# Antibody changes at the helical face of an ArnR1-like protein

An arginine projects from a helix of the target, an ArnR1-like winged helix-turn-helix domain-containing protein from Aeropyrum, and meets both chains of the starting antibody Fv. Every verdict on binding here comes from a calculation on a modelled interface, so neither structures nor outcomes are measured.

Target sequence: MARELENCMHVLRVVSILDGERMETIVNAAPAFGIGRGDINDCLGLLAASGLIRLCKGRVRITWSGREKLQRLLEGKLAPKGNSSRSST

Starting design: VH: QVQLVQSGAEVKKPGASVKVSCKASGYDLNFQVIHWVRQAPGQGLEWIGKIVWGIGITHFNQKFEDRATLTVDRSTSTVYMELSSLRSEDTAVYYCAKQGIFGLKYWGQGTTVTVSS VL: DIQMTQSPSSLSASVGDRVTITCRTSGNIDGELAWYQQKPGKAPKLLIYNAKSLEDAVPSRFSGSGSGTDYTLTISSLQPEDFATYYCQHYYSIKWTFGGGTKVEIK

A model of the two together, with the target as the first chain:
């Protein structure tokens, strides 16, 4: 459960960017974020069960627990994401 | 060092349009959310709308849906807000702001738009 | 759409006073509320997020509280640099809304 949830953190970030969008919109945008459509559906279910997102009337919202989780992940990194994430730049 | 730099002040006549730019530097705008907020003289903050960079999803305050347009120019890392059919009550300072994990953390310096005959 | 009612619209206070500003929402926003400070000629500055969490470098005399539809910003001992206008704002729904603002003036 915890290891599977950690594998979905990139989806949690997408939900925070597209907060309040219809689920269809988020799923259709998944390829633009480099995420397979099947993977995003599985992660949305797990994130909801974990209280990090909420599903309401076809829309997807990040919860404040989800935002705190993202904040802790960012606090664990000192460099911009990408190829230089291990450097001081 | 996220920095949002807006275009200069504009003076417009009623019925015209204005296009305010917001250039980002020190950060890649891909998959970021940029908001637009205005403030009329002596008045409060009013949310205009937002755009998700990279995929172009937009949402607007219903008040502005018929007159406001948000666009991006990837080559210059710039977001544009255009407001058409201007009225004197559109006289305001217009801000762009970048959405953080919580609320609006980074703000442009503001652009004064004056609508007068 | 969720409406926000901020009160009072203005207040006069002296340095050292305890200042309390309220924000009420038309629907439950589950603590997804921010407070901003704005000084004349400047862009707003984020003070508090998630109703009660202080942004970095914000003095501890600022605090936020509340839940559901009722939220409060408190300045425990007003300082000269705190004379400004304060706004609440929710990010609970896809469309965002600011409160009407509270101007804190020197008495």
């Amino acid at each position: 459960m915890a290891r599977e949830l950690e594998n979905c953190m990139h989806v949690l970030r997408v939900v925070s960017i597209l907060d309040g969008e219809r689920m269809e919109t988020i799923v259709n945008a998944a390829p633009a974020f480099g995420i397979g459509r099947g993977d995003i559906n599985d992660c949305l279910g797990l994130l909801a069960a974990s209280g990090l997102i909420r599903l309401c009337k076809g829309r997807v919202r990040i919860t404040w627990s989800g935002r705190e989780k993202l904040q802790r992940l960012l606090e664990g990194k000192l460099a911009p994401k990408g190829n230089s994430s291990r450097s001081s730049t | 060092q996220v920095q949002l730099v807006q275009s200069g002040a504009e003076v417009k006549k009623p019925g015209a349009s204005v296009k305010v730019s917001c250039k980002a530097s020190g950060y890649d705008l891909n998959f970021q959310v940029i908001h637009w907020v205005r403030q009329a003289p002596g008045q409060g903050l009013e949310w205009i709308g937002k755009i998700v960079w990279g995929i172009g999803i937009t949402h607007f305050n219903q008040k502005f849906e018929d007159r406001a347009t948000l666009t991006v120019d990837r080559s210059t890392s710039t977001v544009y807000m255009e407001l058409s059919s201007l009225r004197s009550e559109d006289t305001a300072v217009y801000y762009c702001a970048k959405q953080g994990i919580f609320g609006l953390k980074y703000w442009g310096q503001g652009t004064t738009v004056t609508v007068s005959s | 759409d969720i409406q926000m009612t901020q009160s009072p619209s203005s207040l006069s206070a002296s340095v050292g006073d305890r200042v309390t500003i309220t924000c009420r929402t038309s629907g439950n926003i589950d603590g997804e509320l921010a407070w901003y400070q704005q000084k004349p000629g400047k862009a707003p500055k984020l003070l508090i997020y998630n109703a009660k969490s202080l942004e970095d470098a914000v003095p501890s005399r600022f605090s936020g509280s509340g839940s559901g539809t009722d939220y409060t910003l408190t300045i425990s001992s007003l300082q000269p640099e705190d004379f400004a206008t304060y706004y609440c704002q929710h990010y609970y729904s896809i469309k965002w809304t600011f409160g009407g603002g509270t101007k804190v003036e020197i008495k």

Numbering runs sequentially along each chain and follows no antibody scheme. The arginine is target Arg67, contacted by heavy-chain Ile101 and Phe102 and by light-chain Glu32 and Tyr91. Heavy-chain Phe31, Val33, Val52 and Ile55 cover a hydrophobic patch that includes target Ile17, Leu18 and Phe33. The light chain faces a more charged surface, with target Asp19, Glu21, Arg54 and Arg61. Each step is compared with the working design, the best one up to that point.

## Step 1: heavy-chain K105D and light-chain Y92F

Heavy-chain K105D in CDR-H3, together with light-chain Y92F in CDR-L3, is predicted to be helpful. The first change reverses a charge at a position that makes no lasting target contact in either form. The second removes a hydroxyl: the residue keeps its backbone hydrogen bond to target Arg61 but stops resting against it. Light-chain Tyr91 also loses its backbone bond to that arginine. These losses do not explain the gain, and neither change can be credited alone. Both enter the working design.

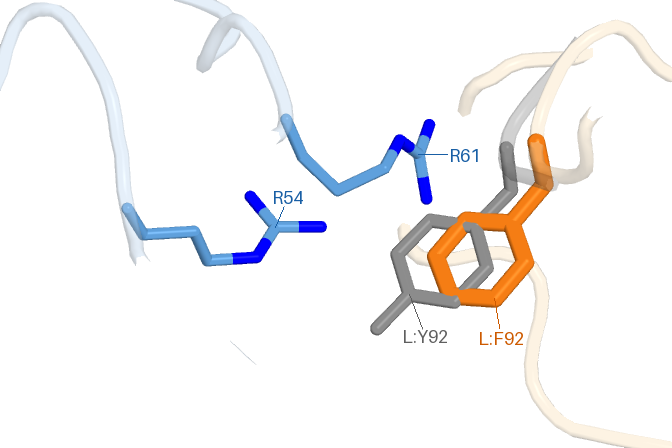
Light-chain Y92F near target Arg54 and Arg61, with the old side chain in gray, the new one in orange and target residues in blue. Here and below, any dashes link polar atoms that lie close in one sampled model; the description keeps to bonds found in a majority of the models.

## Step 2: heavy-chain V33M and I101W

The heavy-chain pair V33M and I101W is predicted to be strongly deleterious. In the working design, Val33 of CDR-H1 lies against target Ile17, while Ile101 of CDR-H3 fits among target Arg67, Leu70 and Gln71. With both enlarged, the antibody cannot be placed reliably on the target. Crowding is a plausible cause, though either change could be responsible, and both are dropped.

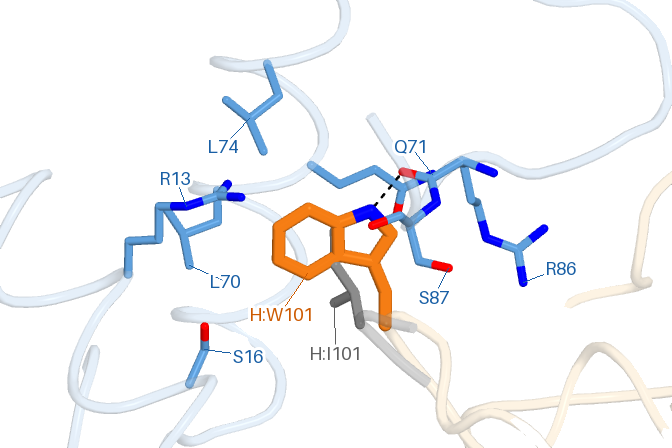
Heavy-chain I101W with target residues including Leu70, Gln71 and Leu74.

## Step 3: heavy-chain F31Y and I101V

Combining heavy-chain F31Y and I101V is predicted to be beneficial. Valine is one carbon smaller than isoleucine, yet it touches the same target residues and retains the backbone hydrogen bond to Arg67. In CDR-H1, the new tyrosine stays on target Phe33 and trades target Ala32 for Arg13.

Heavy-chain Asp28 gains a salt bridge to target Arg13, and heavy-chain Ile55 reaches target Ala29, while light-chain Asp30 loses its bridge to target Arg54. The heavy chain may be seated better, but the share of each change is unknown. Both are carried forward.

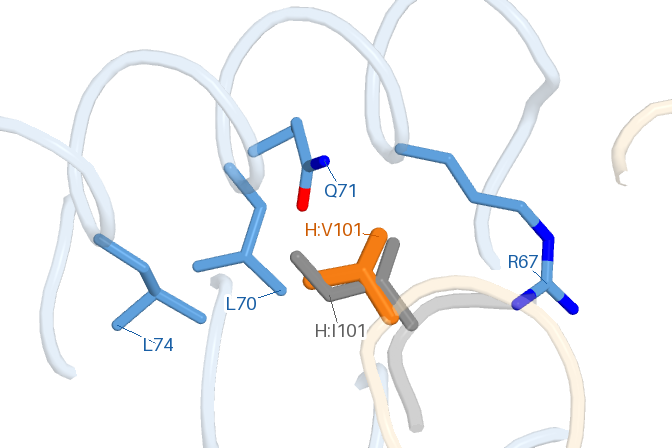
Heavy-chain I101V beside target Arg67, Leu70, Gln71 and Leu74.

## Step 4: light-chain N50W and I94K

Light-chain N50W with I94K is predicted to be very harmful. Beforehand, Asn50 of CDR-L2 touches and hydrogen-bonds to target Trp64, and Ile94 of CDR-L3 lies along the target loop at Gly20 and Glu21. The variant has no dependable bound arrangement from which to read new contacts. Tryptophan may be too bulky, or lysine may lose more in nonpolar contact than it gains from the nearby glutamate. Neither is kept.

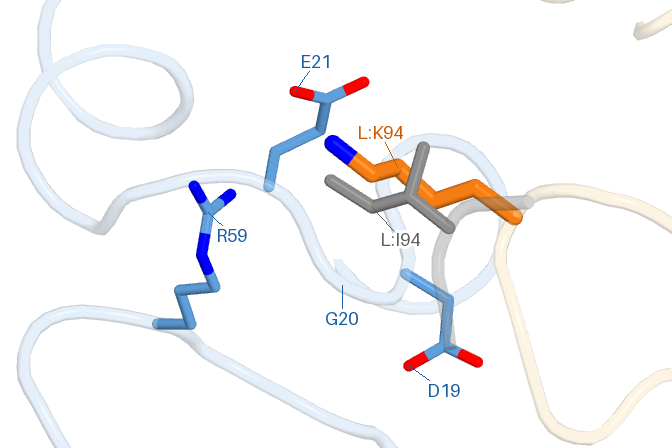
Light-chain I94K near target Asp19, Gly20, Glu21 and Arg59.

## Step 5: light-chain E32Q

On its own, light-chain E32Q in CDR-L1 is predicted to be helpful. The glutamate forms a salt bridge with target Arg67 but also sits close to the negative charge of target Asp19. Glutamine lies against Arg67 and hydrogen-bonds both to it and to the backbone of target Ile62. The neutral amide probably removes the repulsion while still engaging the arginine.

Light-chain Asp30 recovers its bridge to target Arg54, and light-chain Asn50 and Tyr91 gain backbone bonds to target Trp64 and Arg67, respectively. The contacts that heavy-chain Asp28 and Ile55 gained in step 3 lapse, as does that of light-chain Ile94 with target Gly20. The change joins the working design.

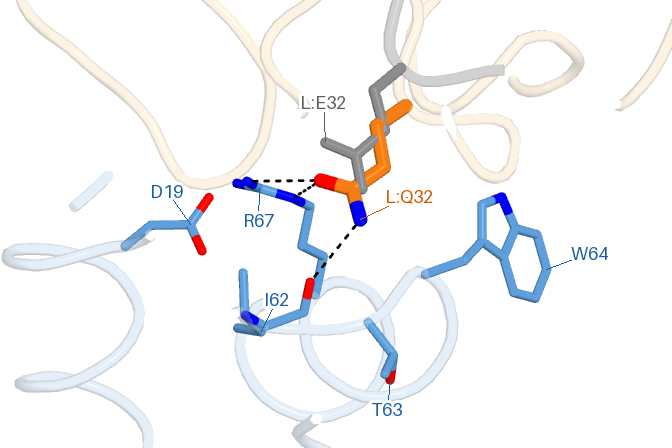
Light-chain E32Q among target Asp19, Ile62, Thr63, Trp64 and Arg67.

## Step 6: heavy-chain G100A

Adding a methyl group to CDR-H3 through heavy-chain G100A is predicted to be highly deleterious. Neither residue contacts the target consistently, and the only loss is between heavy-chain Phe102 and target Glu68, which hardly explains so large an effect. The loop may need a backbone shape or a tight clearance that only glycine allows. Glycine stays.

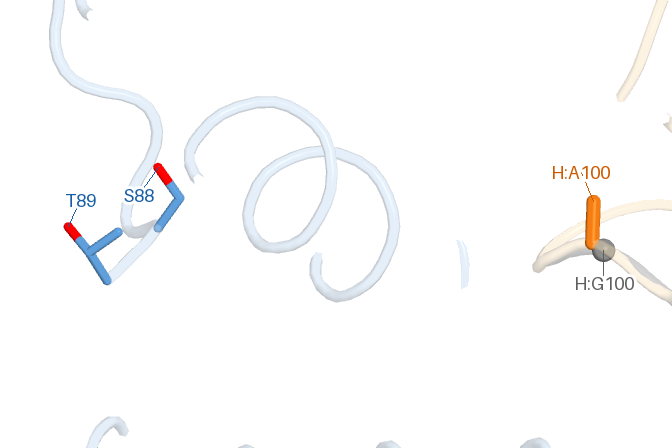
Heavy-chain G100A with target Ser88 and Thr89.

## Step 7: heavy-chain V101L

Heavy-chain V101L is predicted to be very harmful. Leucine keeps the backbone bond to target Arg67 and still meets target Leu70 and Gln71, but no longer nestles against the arginine. Light-chain Gln32 also loses its packing there, and heavy-chain Val33 and Phe102 part from target Ile17 and Glu68, respectively. A new hydrogen bond from light-chain Tyr49 to target Gln71 does not compensate.

Since isoleucine is the same size and is accommodated, shape is the likely issue: valine and isoleucine branch at the beta carbon, and leucine one carbon farther out. The working design keeps valine.

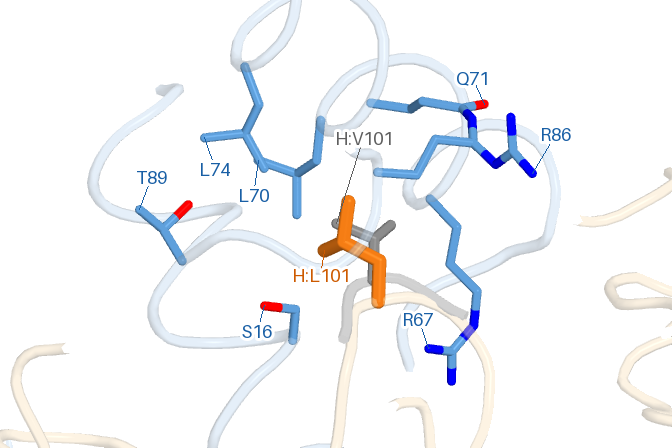
Heavy-chain V101L with target residues including Arg67, Leu70, Gln71 and Leu74.

## Step 8: heavy-chain F102D

In CDR-H3, heavy-chain F102D is predicted to be strongly deleterious. The phenyl ring spans Arg67, Glu68 and Gln71 on the target helix, whereas aspartate touches only Arg67 and forms no salt bridge with it. The light chain picks up contacts with target Gly20, Trp64 and Gln71, while heavy-chain His59 loses packing against target Glu21. Losing the ring's broad surface, and placing an acid near target Glu68, probably accounts for the cost. Phenylalanine is retained.

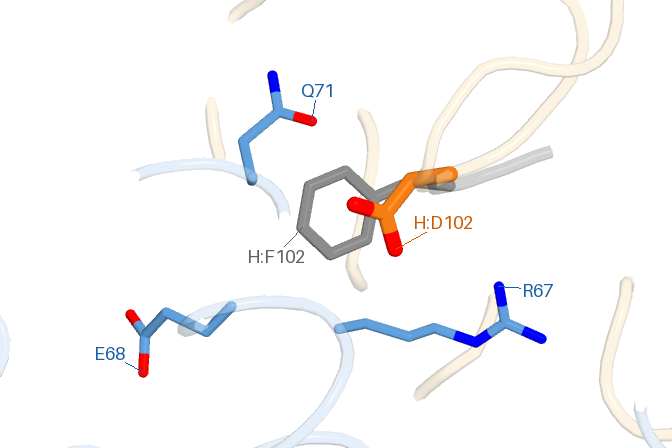
Heavy-chain F102D beside target Arg67, Glu68 and Gln71.

## Step 9: heavy-chain Y31P

Heavy-chain Y31P is predicted to be neutral. Proline gives up the tyrosine's hydrogen bond to the backbone of target Ala32 but stays against target Phe33. This suggests that a small nonpolar contact can serve at this CDR-H1 position. With no clear gain, the working design keeps tyrosine.

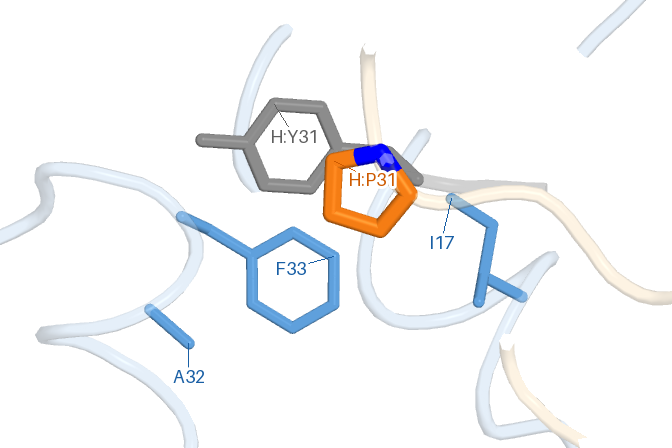
Heavy-chain Y31P near target Ile17, Ala32 and Phe33.

## Step 10: heavy-chain Y31S and V101S

Making heavy-chain Y31S and V101S together is predicted to be severely harmful. Heavy-chain Ser31 still touches target Phe33, and its hydrogen bond goes to target Arg13 instead of Ala32. Heavy-chain Ser101 keeps the backbone bond but loses the packing against target Arg67, Leu70 and Gln71, and the antibody moves on the target. That lost nonpolar contact is the likelier cause, although the step does not separate the changes. Both are discarded.

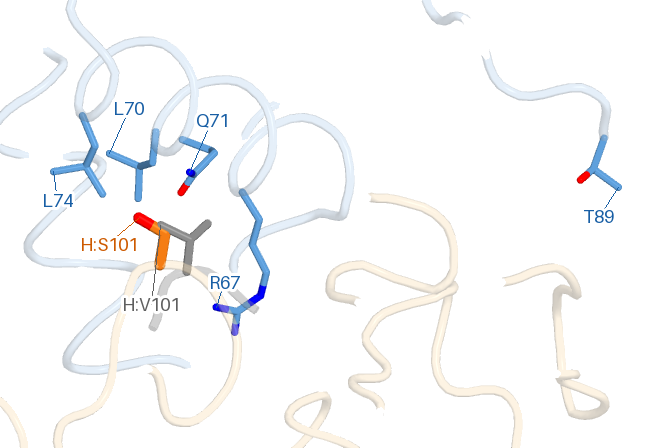
Heavy-chain V101S with target Arg67, Leu70, Gln71, Leu74 and Thr89.

## Step 11: heavy-chain Q32L

The CDR-H1 change, heavy-chain Q32L, is predicted to be beneficial. Glutamine only grazes target Arg13 and Thr89, and leucine has no persistent target contact. Elsewhere, heavy-chain Tyr27 gains a hydrogen bond to target Arg13, heavy-chain Ile55 returns to target Ala29, and light-chain Ile94 returns to target Gly20. The benefit looks indirect, perhaps arising from better packing within the loop. Leucine is adopted.

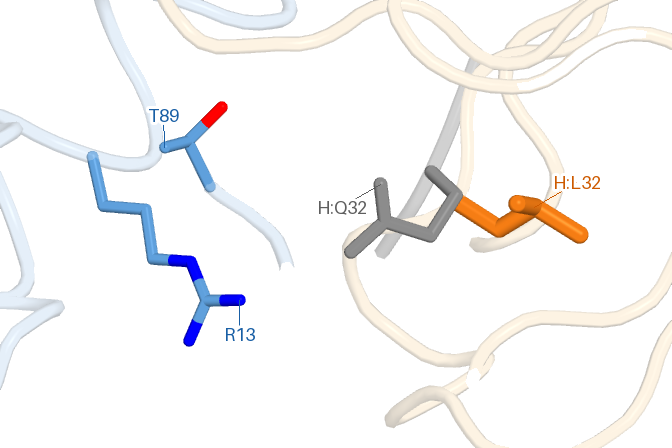
Heavy-chain Q32L near target Arg13 and Thr89.

## Step 12: heavy-chain V101G and Y106E

Heavy-chain V101G plus Y106E is predicted to be highly deleterious. Glycine preserves the backbone bond to target Arg67 but has no side chain to lay against the helix. Glutamate loses the tyrosine's faint contact with target Ser88. Heavy-chain Tyr27, Ile55 and Phe102 also lose contacts with target Arg13, Phe33 and Arg67, respectively. An unfilled space and a looser CDR-H3 could explain this, though the added charge may contribute. Neither change is kept.

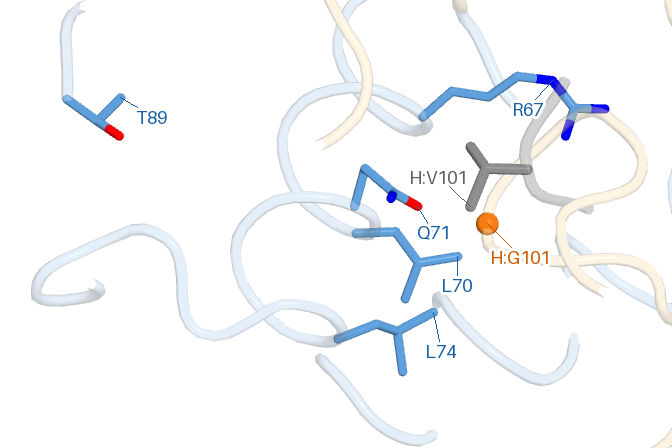
Heavy-chain V101G with target Arg67, Leu70, Gln71, Leu74 and Thr89.

## Step 13: heavy-chain Q99E and F102Y

Pairing heavy-chain Q99E with F102Y in CDR-H3 is predicted to be harmless, with no clear benefit. Glutamate lacks the amide donor of glutamine and loses its hydrogen bond to the backbone of target Ser16, merely brushing that residue and Ile17. Tyrosine maintains the ring's contact with target Arg67 and Gln71 and adds hydrogen bonds to the target backbone at Arg67 and Glu68. The effects may cancel, or both may be small. The working design is unchanged.

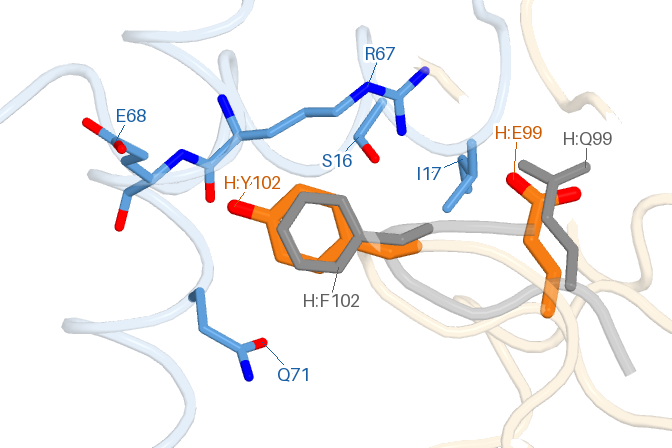
Heavy-chain F102Y and Q99E with target Ser16, Ile17, Arg67, Glu68 and Gln71.

## Step 14: heavy-chain Y106F

Removing a hydroxyl through heavy-chain Y106F is predicted to be neutral. Either ring only skims target Ser88 from the end of CDR-H3, so the hydroxyl appears to contribute little. Tyrosine remains.

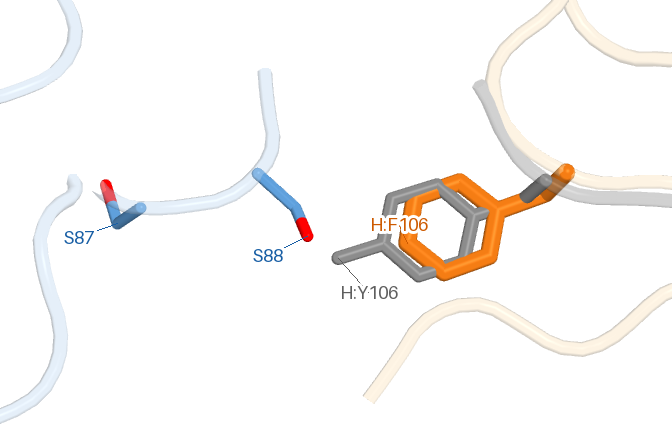
Heavy-chain Y106F beside target Ser87 and Ser88.

## Step 15: heavy-chain N30P

Heavy-chain N30P in CDR-H1 is predicted to be neither helpful nor harmful. Asparagine makes glancing contact with target Ile17 and Phe33, whereas proline settles against Phe33, and heavy-chain Asp28 regains its salt bridge to target Arg13. The contacts do not explain why these additions bring no net gain. The change is not carried forward.

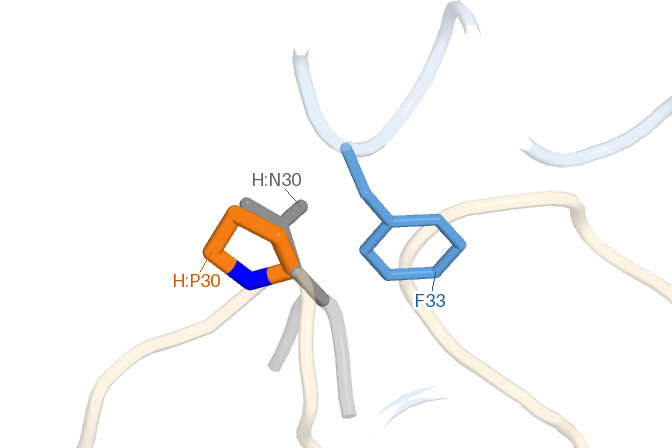
Heavy-chain N30P next to target Phe33.

## The resulting design

The best design overall is the working design from step 11, with heavy-chain F31Y, Q32L, I101V and K105D and light-chain E32Q and Y92F. Its predicted binding is far better than that of the starting design, and its interface is modelled with confidence.

Final design: VH: QVQLVQSGAEVKKPGASVKVSCKASGYDLNYLVIHWVRQAPGQGLEWIGKIVWGIGITHFNQKFEDRATLTVDRSTSTVYMELSSLRSEDTAVYYCAKQGVFGLDYWGQGTTVTVSS VL: DIQMTQSPSSLSASVGDRVTITCRTSGNIDGQLAWYQQKPGKAPKLLIYNAKSLEDAVPSRFSGSGSGTDYTLTISSLQPEDFATYYCQHYFSIKWTFGGGTKVEIK

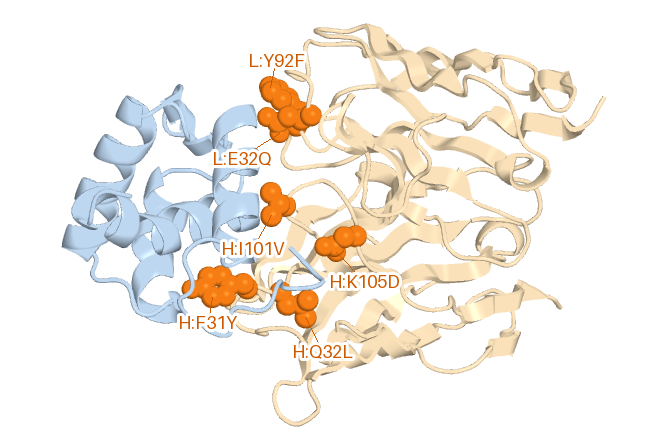
The whole final complex, with the target in pale blue, the binder in pale orange and side chains that differ from the start as orange spheres.

## What this target wants from a binder

The predictions favor a close fit around target Arg67. Heavy-chain position 101 suits a beta-branched hydrophobic residue, valine or isoleucine, lying against target Arg67, Leu70 and Gln71. Beside it, heavy-chain position 102 suits an aromatic ring and position 100 a glycine. At light-chain position 32, a neutral amide is preferred to an acid, probably because target Asp19 is so near.

The favored design also covers target Ile17, Leu18 and Phe33 with heavy-chain Tyr31, Val33, Val52 and Ile55. Its polar links include heavy-chain Tyr27 to target Arg13, heavy-chain His59 to target Glu21 and light-chain Asp30 to target Arg54, though no step tests these links directly. Leucine is favored at heavy-chain position 32 despite making no direct contact, and heavy-chain positions 30, 31 and 106 each tolerate a substitution.

The predictions argue most directly against heavy-chain Ala100, Leu101 and Asp102. On the weaker evidence of paired changes, they also disfavor tryptophan, serine or glycine at heavy-chain position 101, and the combination of light-chain Trp50 and Lys94.